The binder, a nanobody, covers a patch of helix and strand on a bacterial GIY-YIG domain-containing protein, where exposed hydrophobic side chains lie among charged ones. Nothing here is measured: all structures and outcomes are computational predictions.

Target sequence: MAYSVYILKSKIDGNLYIGQTENISRRLEAHFEGHVKSTKNRRPLTLVHIEHFDSRSEAMRREKEIKRISSKDFKRRLRKRSFG

Starting nanobody: QVQLQESGGGLVQAGGSLRLSCVASGRGATLENFVWFRQAPGKERKFVAAIYYGEEYYAESVKGRFTISRDNAKNTVHLQMNSLKPEDTAVYYCHSHTPSSDEDYWGKGTQVTVSS

Predicted complex (target, then binder):
């Protein structure tokens, strides 16, 4: 699967960041090292979820779906799914 | 309730190898996801490698040289570090997050020093 939707949690504000990428390793590195403007000042960041997709359209749709969920509701859903 | 303990650090010559271990213990210590970070003196903490439900992710600077793996039976994650360079010198930290309780755990770190 060539596309990923991922979720980071900020230790500073406790809120989530949802993103989509074709290269999860490079994107995680960029976030953790302060090279992504939207999360630079929210570090430290914790990786809390990853999902993989075969197409960009599926990943984009999933990213939008997740962004509509409140962070409290999403954290509850994450706990129930046991994605560790 | 969960404690992470790193081990396996030390002094090694450039080109050498080290194997780090991170053991999770305590109540509820069955953890699925681990991240290795490293921090050199005076520098920010940097991502090294992650394992998420058996999937492995690596920083570009270590790809091909380091391997993260998990021993499910022992609740342990390893970082095999080959072809070590002086730039790999840092304190290495193990981190895990539990989605069920939304908690983060950190180890105290293990020093790796690579001399030329």
């Amino acid at each position: 699967m060539a596309y990923s939707v991922y979720i980071l949690k900020s230790k500073i504000d406790g809120n989530l960041y949802i993103g989509q990428t074709e290269n999860i390793s490079r994107r995680l590195e960029a976030h953790f090292e302060g090279h992504v403007k939207s999360t630079k000042n929210r570090r430290p960041l914790t990786l809390v979820h990853i999902e993989h997709f075969d197409s960009r359209s599926e990943a984009m749709r999933r990213e939008k779906e997740i962004k509509r969920i409140s962070s409290k509701d999403f954290k509850r859903r994450l706990r129930k799914r046991s994605f560790g | 309730q969960v404690q992470l303990q790193e081990s396996g650090g030390g002094l090694v010559q450039a080109g050498g190898s080290l194997r780090l271990s991170c053991v999770a213990s305590g109540r509820g210590a069955t953890l699925e996801n681990f991240v290795w970070f490293r921090q050199a003196p005076g520098k920010e903490r940097k991502f090294v490698a992650a394992i998420y439900y058996g999937e492995e992710y690596y920083a570009e600077s270590v790809k091909g040289r380091f391997t993260i793996s998990r021993d499910n039976a022992k609740n342990t994650v390893h970082l095999q570090m080959n072809s070590l360079k002086p730039e790999d010198t840092a304190v290495y930290y193990c981190h895990s997050h539990t989605p069920s309780s939304d908690e983060d755990y950190w180890g105290k770190g293990t020093q790796v020093t690579v001399s030329s």

Numbering runs sequentially along each chain, without an antibody scheme. At the start, the binder's framework meets target helix residues E29, F32 and E33. CDR2 spans target I24, S25 and the strand from V48 to H52, while CDR3 reaches target K9, K11, T46 and V48. Each design is compared with the template, the best design so far, and only an improvement replaces it.

## Design 1: Y52→L

Owing to Y52→L in CDR2, the modelled complex weakens. The tyrosine lies against target V48, H49 and I50 and hydrogen-bonds to H49, whereas leucine reaches only target L47. This strand seems to suit a flat ring with a polar group better than a branched hydrocarbon.

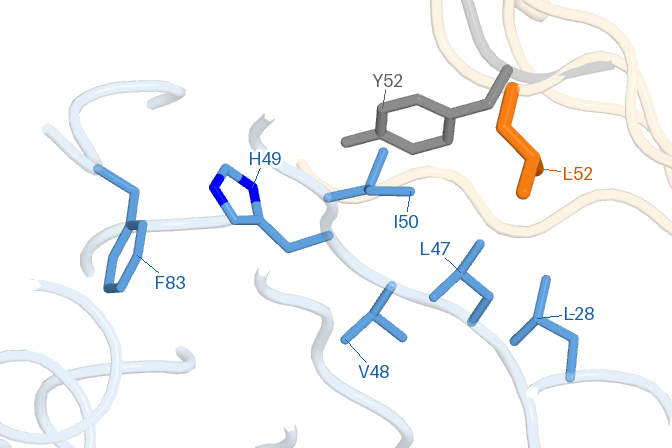
Y52→L beside target L47, V48, H49 and I50, with the old side chain gray, the new one orange and target residues blue. Only one of the repeated predictions is pictured each time, with dashes for its possible hydrogen bonds; the discussion ignores those that don't recur across predictions.

## Design 2: A59→K

After A59→K in CDR2, predicted affinity is about the same. Lysine keeps alanine's contact with target E29 and adds salt bridges to E29 and E33. These bring no clear benefit, perhaps because exposed charges are already well satisfied by water.

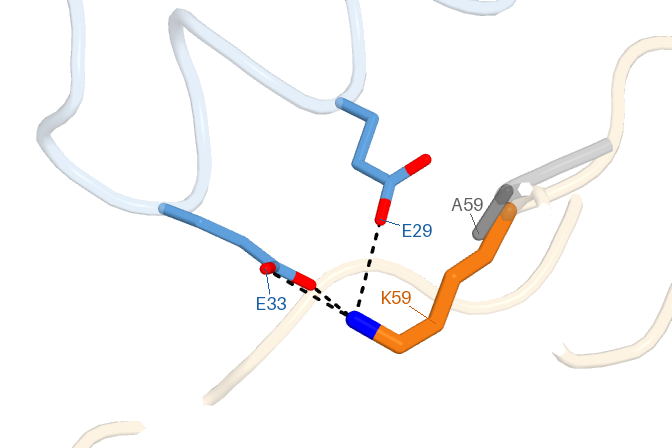
A59→K with target E29 and E33.

## Design 3: Y58→G

The computed outlook for Y58→G in CDR2 is likely neutral. The backbone hydrogen bond to target S25 fades and the binder shifts. Its F37 leaves target F32 and its Y52 loses packing on target H49 and I50, while its S100 settles against target R79. The new pose may offset the losses.

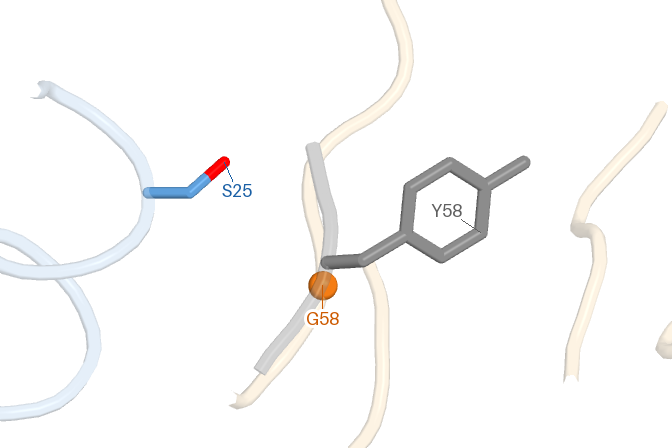
Y58→G with target S25.

## Design 4: E55→N + P99→A

With E55→N in CDR2 and P99→A in CDR3, the binder is predicted to outperform the template. Glutamate's hydrogen bond and packing with target H52 dwindle to a graze, and alanine drops proline's faint contact with target L78 and R79. However, binder Y57 now rests on target H52, and binder N33 hydrogen-bonds to the backbone of target L47. Neither replacement can be credited alone, and both enter the template.

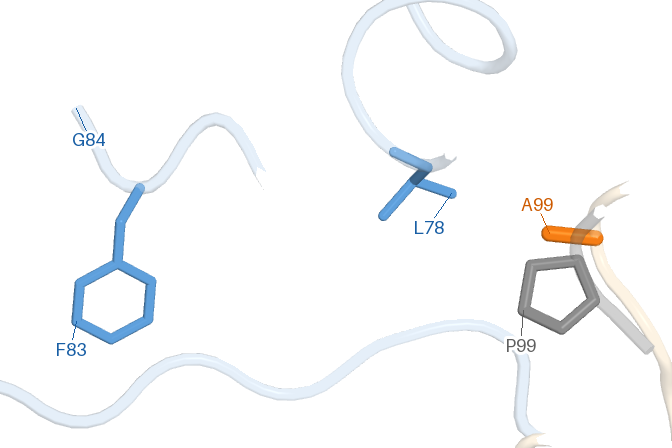
P99→A with target L78, F83 and G84.

## Design 5: Y52→H

Trying Y52→H in CDR2 raises binding, per the model. Histidine keeps the packing on target H49 and I50, though not the hydrogen bond to H49. In CDR3, D102 gains a backbone hydrogen bond and D104 a salt bridge, both with target K9. A smaller polar ring may let the binder seat better while preserving the flat contact that leucine lacks. The template takes up this histidine.

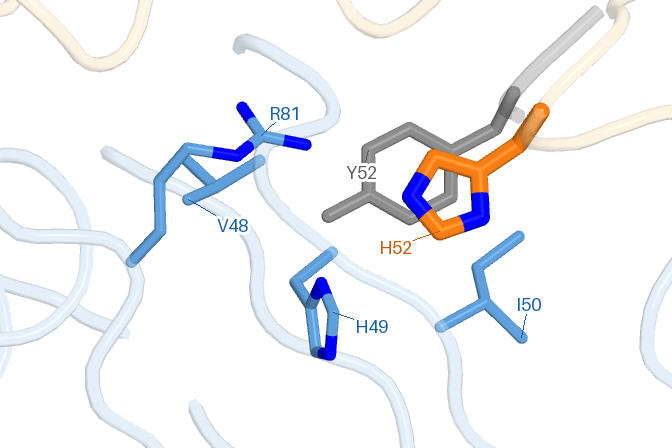
Y52→H with target V48, H49, I50 and R81.

## Design 6: A59→L

A59→L is a large predicted loss for binding. Leucine presses on target E29, which alanine only brushes. Binder Y57 loses target S25 and L28, and binder N33 loses packing on target L47. Since the long, flexible lysine is tolerated on the starting design, the trouble may be branched, nonpolar bulk against an acidic residue.

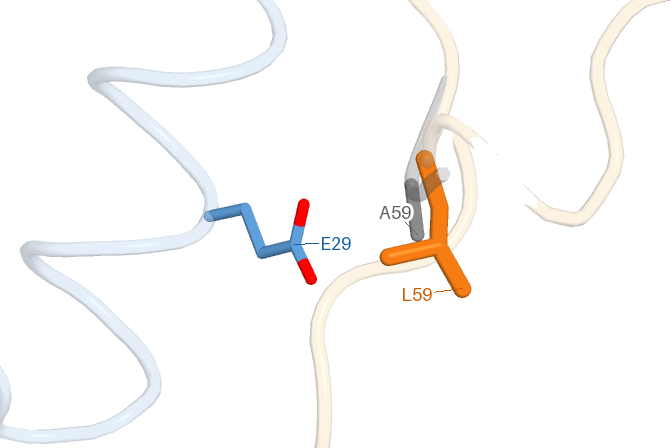
A59→L with target E29.

## Design 7: Y57→I

Owing to Y57→I in CDR2, the modelled complex weakens sharply. Tyrosine spans target helix residues I24, S25 and L28 and strand residues I50 and H52, hydrogen-bonding to the last. Isoleucine holds only the helix side. Binder N55 picks up target H52, but that apparently cannot replace a ring bridging both elements.

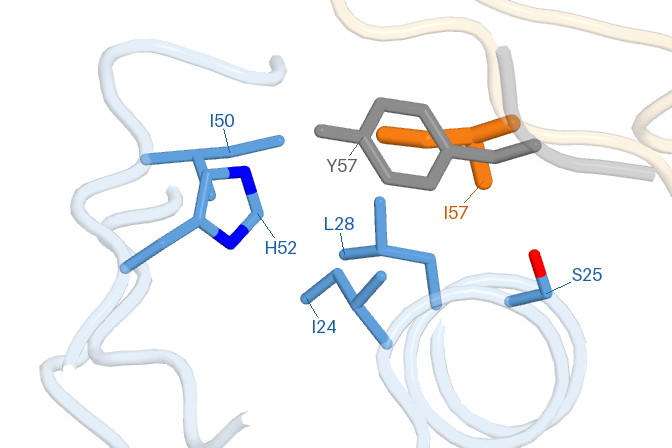
Y57→I with target I24, S25, L28, I50 and H52.

## Design 8: N33→D + N55→M

After N33→D in CDR1 and N55→M in CDR2, predicted affinity is much lower. Aspartate loses asparagine's packing and hydrogen bond with target L47, and binder V35 leaves L47 too. Methionine, like the asparagine it replaces, just grazes target H52. Aspartate cannot donate a side-chain hydrogen bond to a backbone carbonyl, a plausible cause, though the pair is not separated.

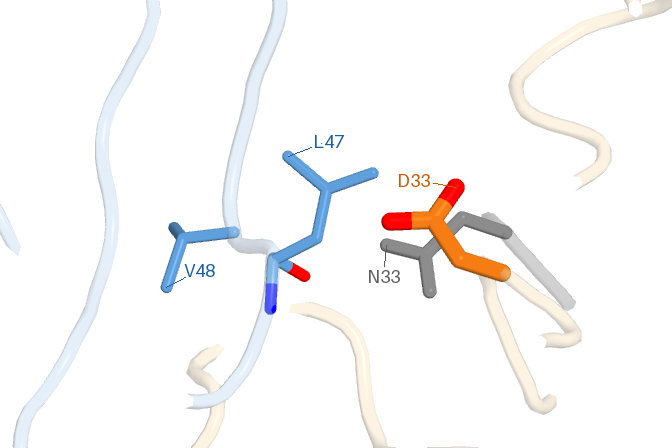
N33→D with target L47 and V48.

## Design 9: H97→Y

The computed outlook for H97→Y in CDR3 is likely positive. Both rings lie on target T46 and V48, but the larger tyrosine may cover them better. Binder H52 gains a hydrogen bond to target H49, and binder Y53 and A99 settle on target R81 and R79, respectively. Binder D104 gives up its bonds to target K9 and T46. Y97 joins the template.

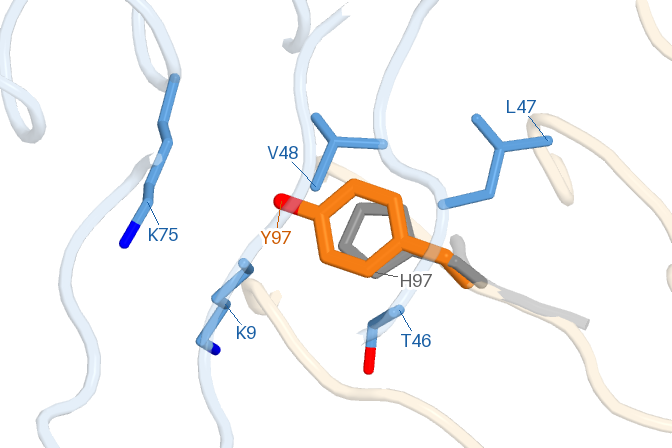
H97→Y with target K9, T46, L47, V48 and K75.

## Design 10: Y97→L

With Y97→L in place, the binder is predicted to fall far below the template. Leucine keeps target V48 but loses T46. Binder N33 also loses packing on target L47, and binder H52 its hydrogen bond to target H49. Histidine and tyrosine both reach across T46 and V48, suggesting that ring shape matters more than hydrophobicity alone.

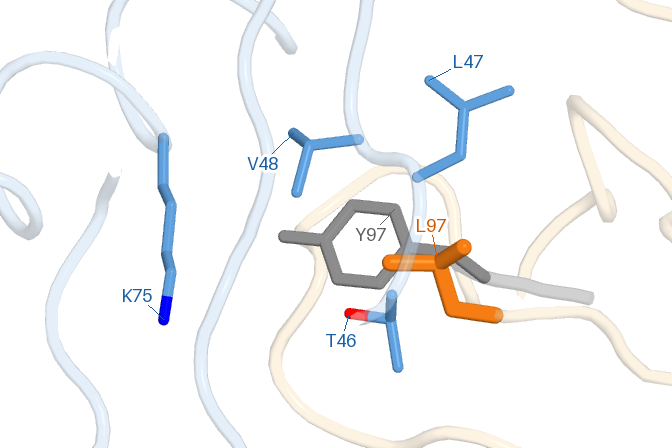
Y97→L with target T46, L47, V48 and K75.

## Design 11: N33→Y + Y53→W

Trying N33→Y in CDR1 with Y53→W in CDR2 lowers binding steeply, per the model. Y33 keeps the hydrogen bond to the target L47 backbone and adds packing on V48. W53 stays against target R81 but loses tyrosine's hydrogen bond to it. Binder T30 leaves target S82, and binder H52 loses its bond to target H49. The added bulk may unsettle neighbouring contacts.

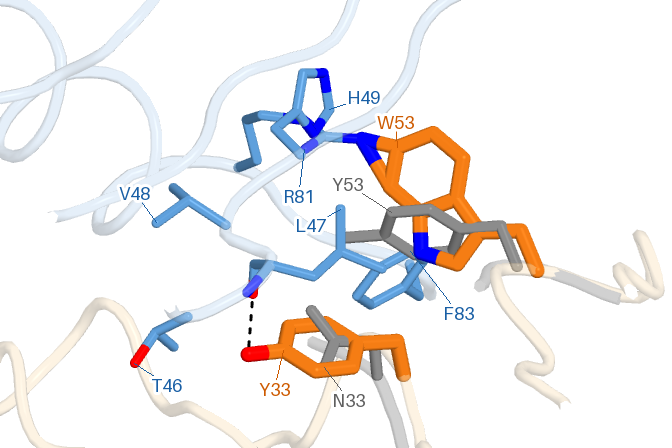
N33→Y + Y53→W with target L47, V48, H49 and R81.

## Design 12: S100→W

S100→W in CDR3 is a predicted loss for binding. Serine only skims target R79, whereas tryptophan lodges against target I7, L16 and V48, with hydrogen bonds to K9 and V48. The binder shifts, and its N33 and T30 lose target L47 and S82, respectively. Reaching this hydrophobic patch seems to cost the CDR1 contacts.

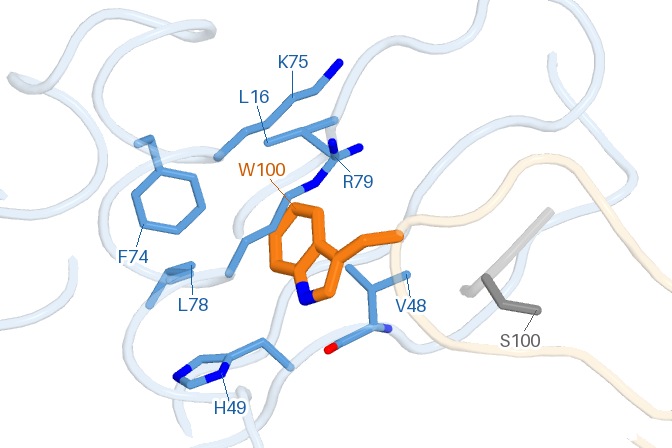
S100→W with target L16, V48, L78 and R79, the old binder laid onto the new pose.

## Design 13: A29→M

With A29→M in CDR1, the modelled complex stays about as stable as before. Neither side chain has a lasting contact with the target. Binder Y53 loses target R81 at no evident cost.

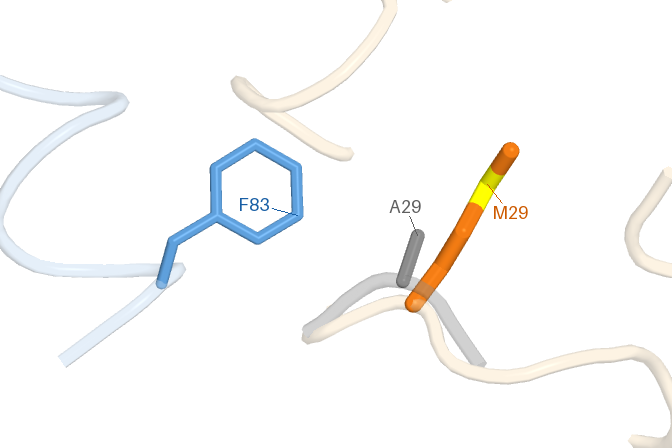
A29→M with target F83.

## Design 14: E32→Q + N33→Y

After E32→Q + N33→Y in CDR1, predicted affinity is lower. Glutamine keeps the hydrogen bond to target S82 but, lacking a charge, loses the salt bridge to R81. Y33 again adds target V48, while the bond from binder H52 to target H49 again disappears. Y33 is shared with the weakened design 11, though the lost charge may contribute here.

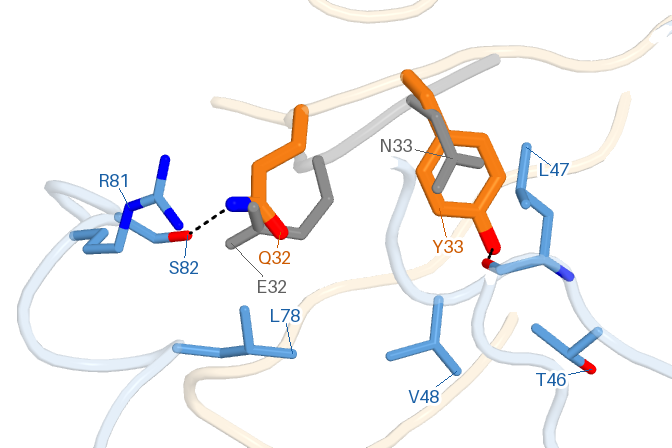
E32→Q + N33→Y with target L47, V48, R81 and S82.

## Design 15: Y57→R

The computed outlook for Y57→R is strongly negative. The model cannot place this binder reliably, so its contacts are unknown. A flexible, charged side chain is probably a poor substitute for a ring among target I24, L28 and I50.

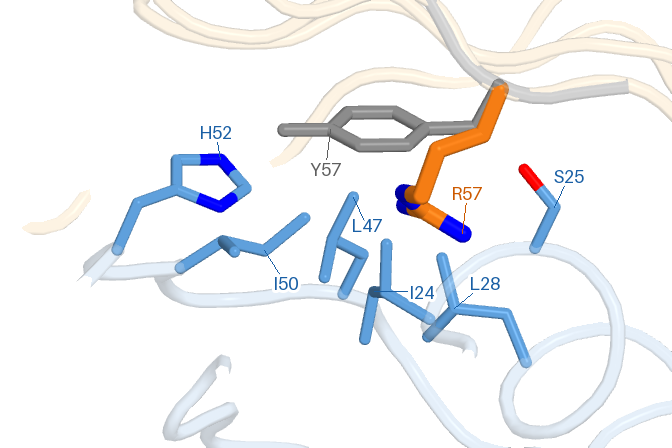
Y57→R laid onto the template's pose, with target I24, S25, L28, I50 and H52.

## Design 16: A29→F

With A29→F in place, the binder is predicted to match the template. Like alanine and methionine, phenylalanine finds no stable partner on the target. Binder Y53 loses its hydrogen bond to target R81, again without consequence.

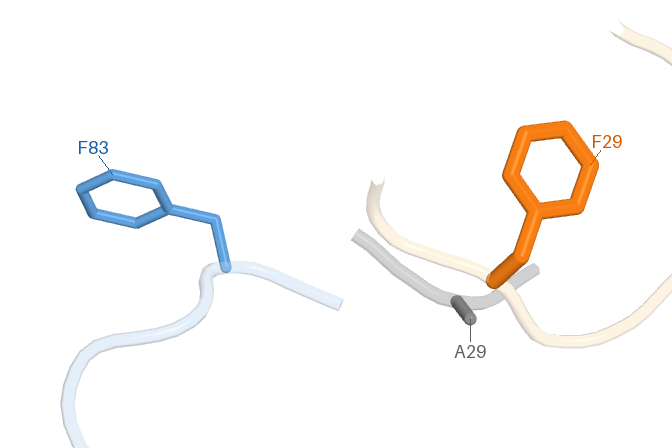
A29→F with target F83.

## Design 17: Y53→W + A59→P

Trying Y53→W + A59→P in CDR2 leaves binding steady, per the model. Tryptophan trades target R81 for F83, and proline sits more closely than alanine on target E29. Framework F47 gains target L28 and E33, while binder Y57 loses target S25 and binder E60 its backbone bond to target E29. These changes appear to balance.

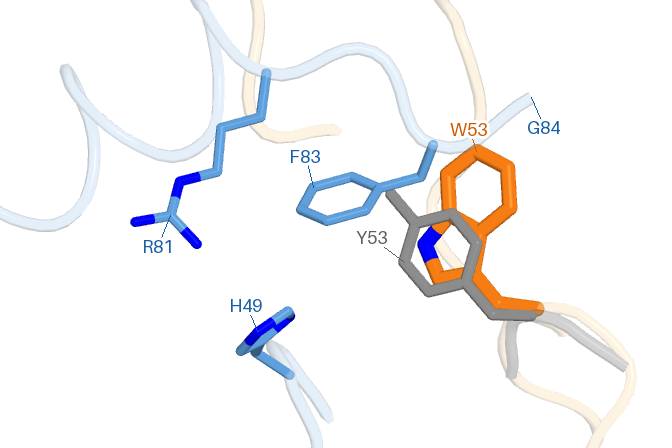
Y53→W with target H49, R81, F83 and G84.

## Design 18: A59→G

A59→G is predicted to be binding-neutral. Glycine, like alanine, hardly meets target E29, and binder F47 gains a backbone hydrogen bond to target E33. The methyl group seems dispensable.

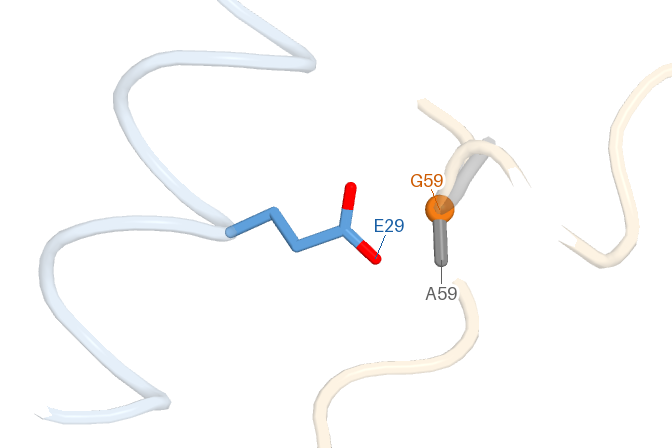
A59→G with target E29.

## Design 19: Y53→W

With Y53→W alone, the modelled complex holds as before. Tryptophan rests on target R81 without the hydrogen bond, and binder T30 leaves target S82. This tolerance points to N33→Y, alone or in combination, as the source of the loss in design 11.

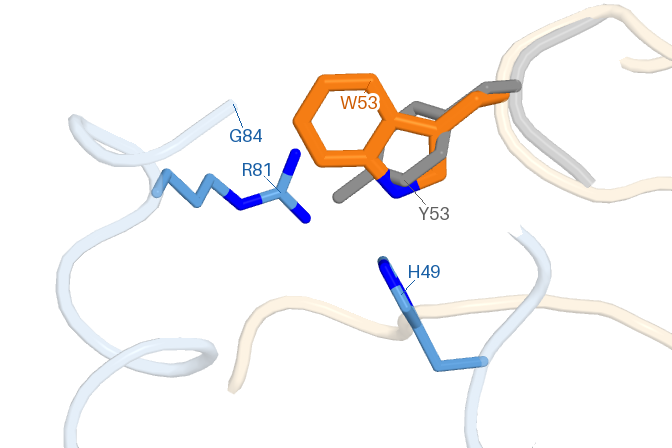
Y53→W with target H49, R81 and G84.

## What the target wants

The best design carries Y52→H + E55→N + H97→Y + P99→A. It is predicted to bind far better than the start, and its modelled interface is confident.

Final nanobody: QVQLQESGGGLVQAGGSLRLSCVASGRGATLENFVWFRQAPGKERKFVAAIHYGNEYYAESVKGRFTISRDNAKNTVHLQMNSLKPEDTAVYYCHSYTASSDEDYWGKGTQVTVSS

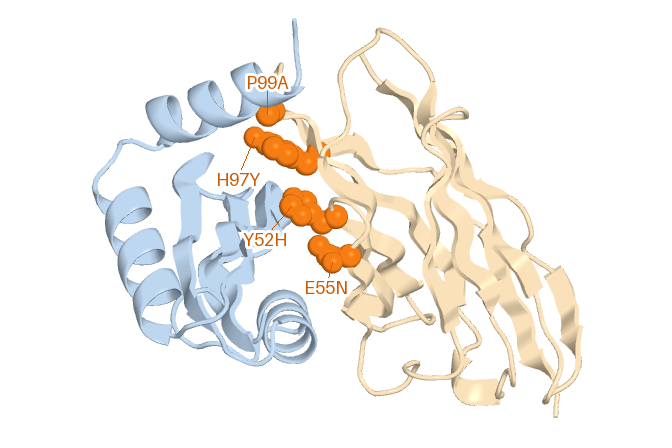
The final complex, with the target pale blue, the binder pale orange and side chains that differ from the start as orange spheres.

The predictions favor rings at three binder positions: tyrosine at 57 to bridge target I24, L28, I50 and H52, histidine at 52 against target H49 and I50, and tyrosine at 97 across target T46 and V48. They also appear to favor a small, neutral hydrogen-bond donor at binder 33 for the target L47 backbone, although that position changes only in pairs.

Around this core, binder F37 and F47 cover target F32, and binder E32, E44, E60, D102 and D104 pair with target R81, R43, R26, K9/K75 and K11, respectively. The value of these contacts is not tested individually.

Binder position 29 is permissive, 53 accepts tyrosine or tryptophan, and 59 tolerates small residues or lysine. The predictions disfavor branched aliphatic side chains at binder 52, 57, 59 and 97, arginine at 57, tryptophan at 100, and probably aspartate or tyrosine at 33. Extra local contacts tend not to help when they disturb the hold on the target's T46–H52 strand.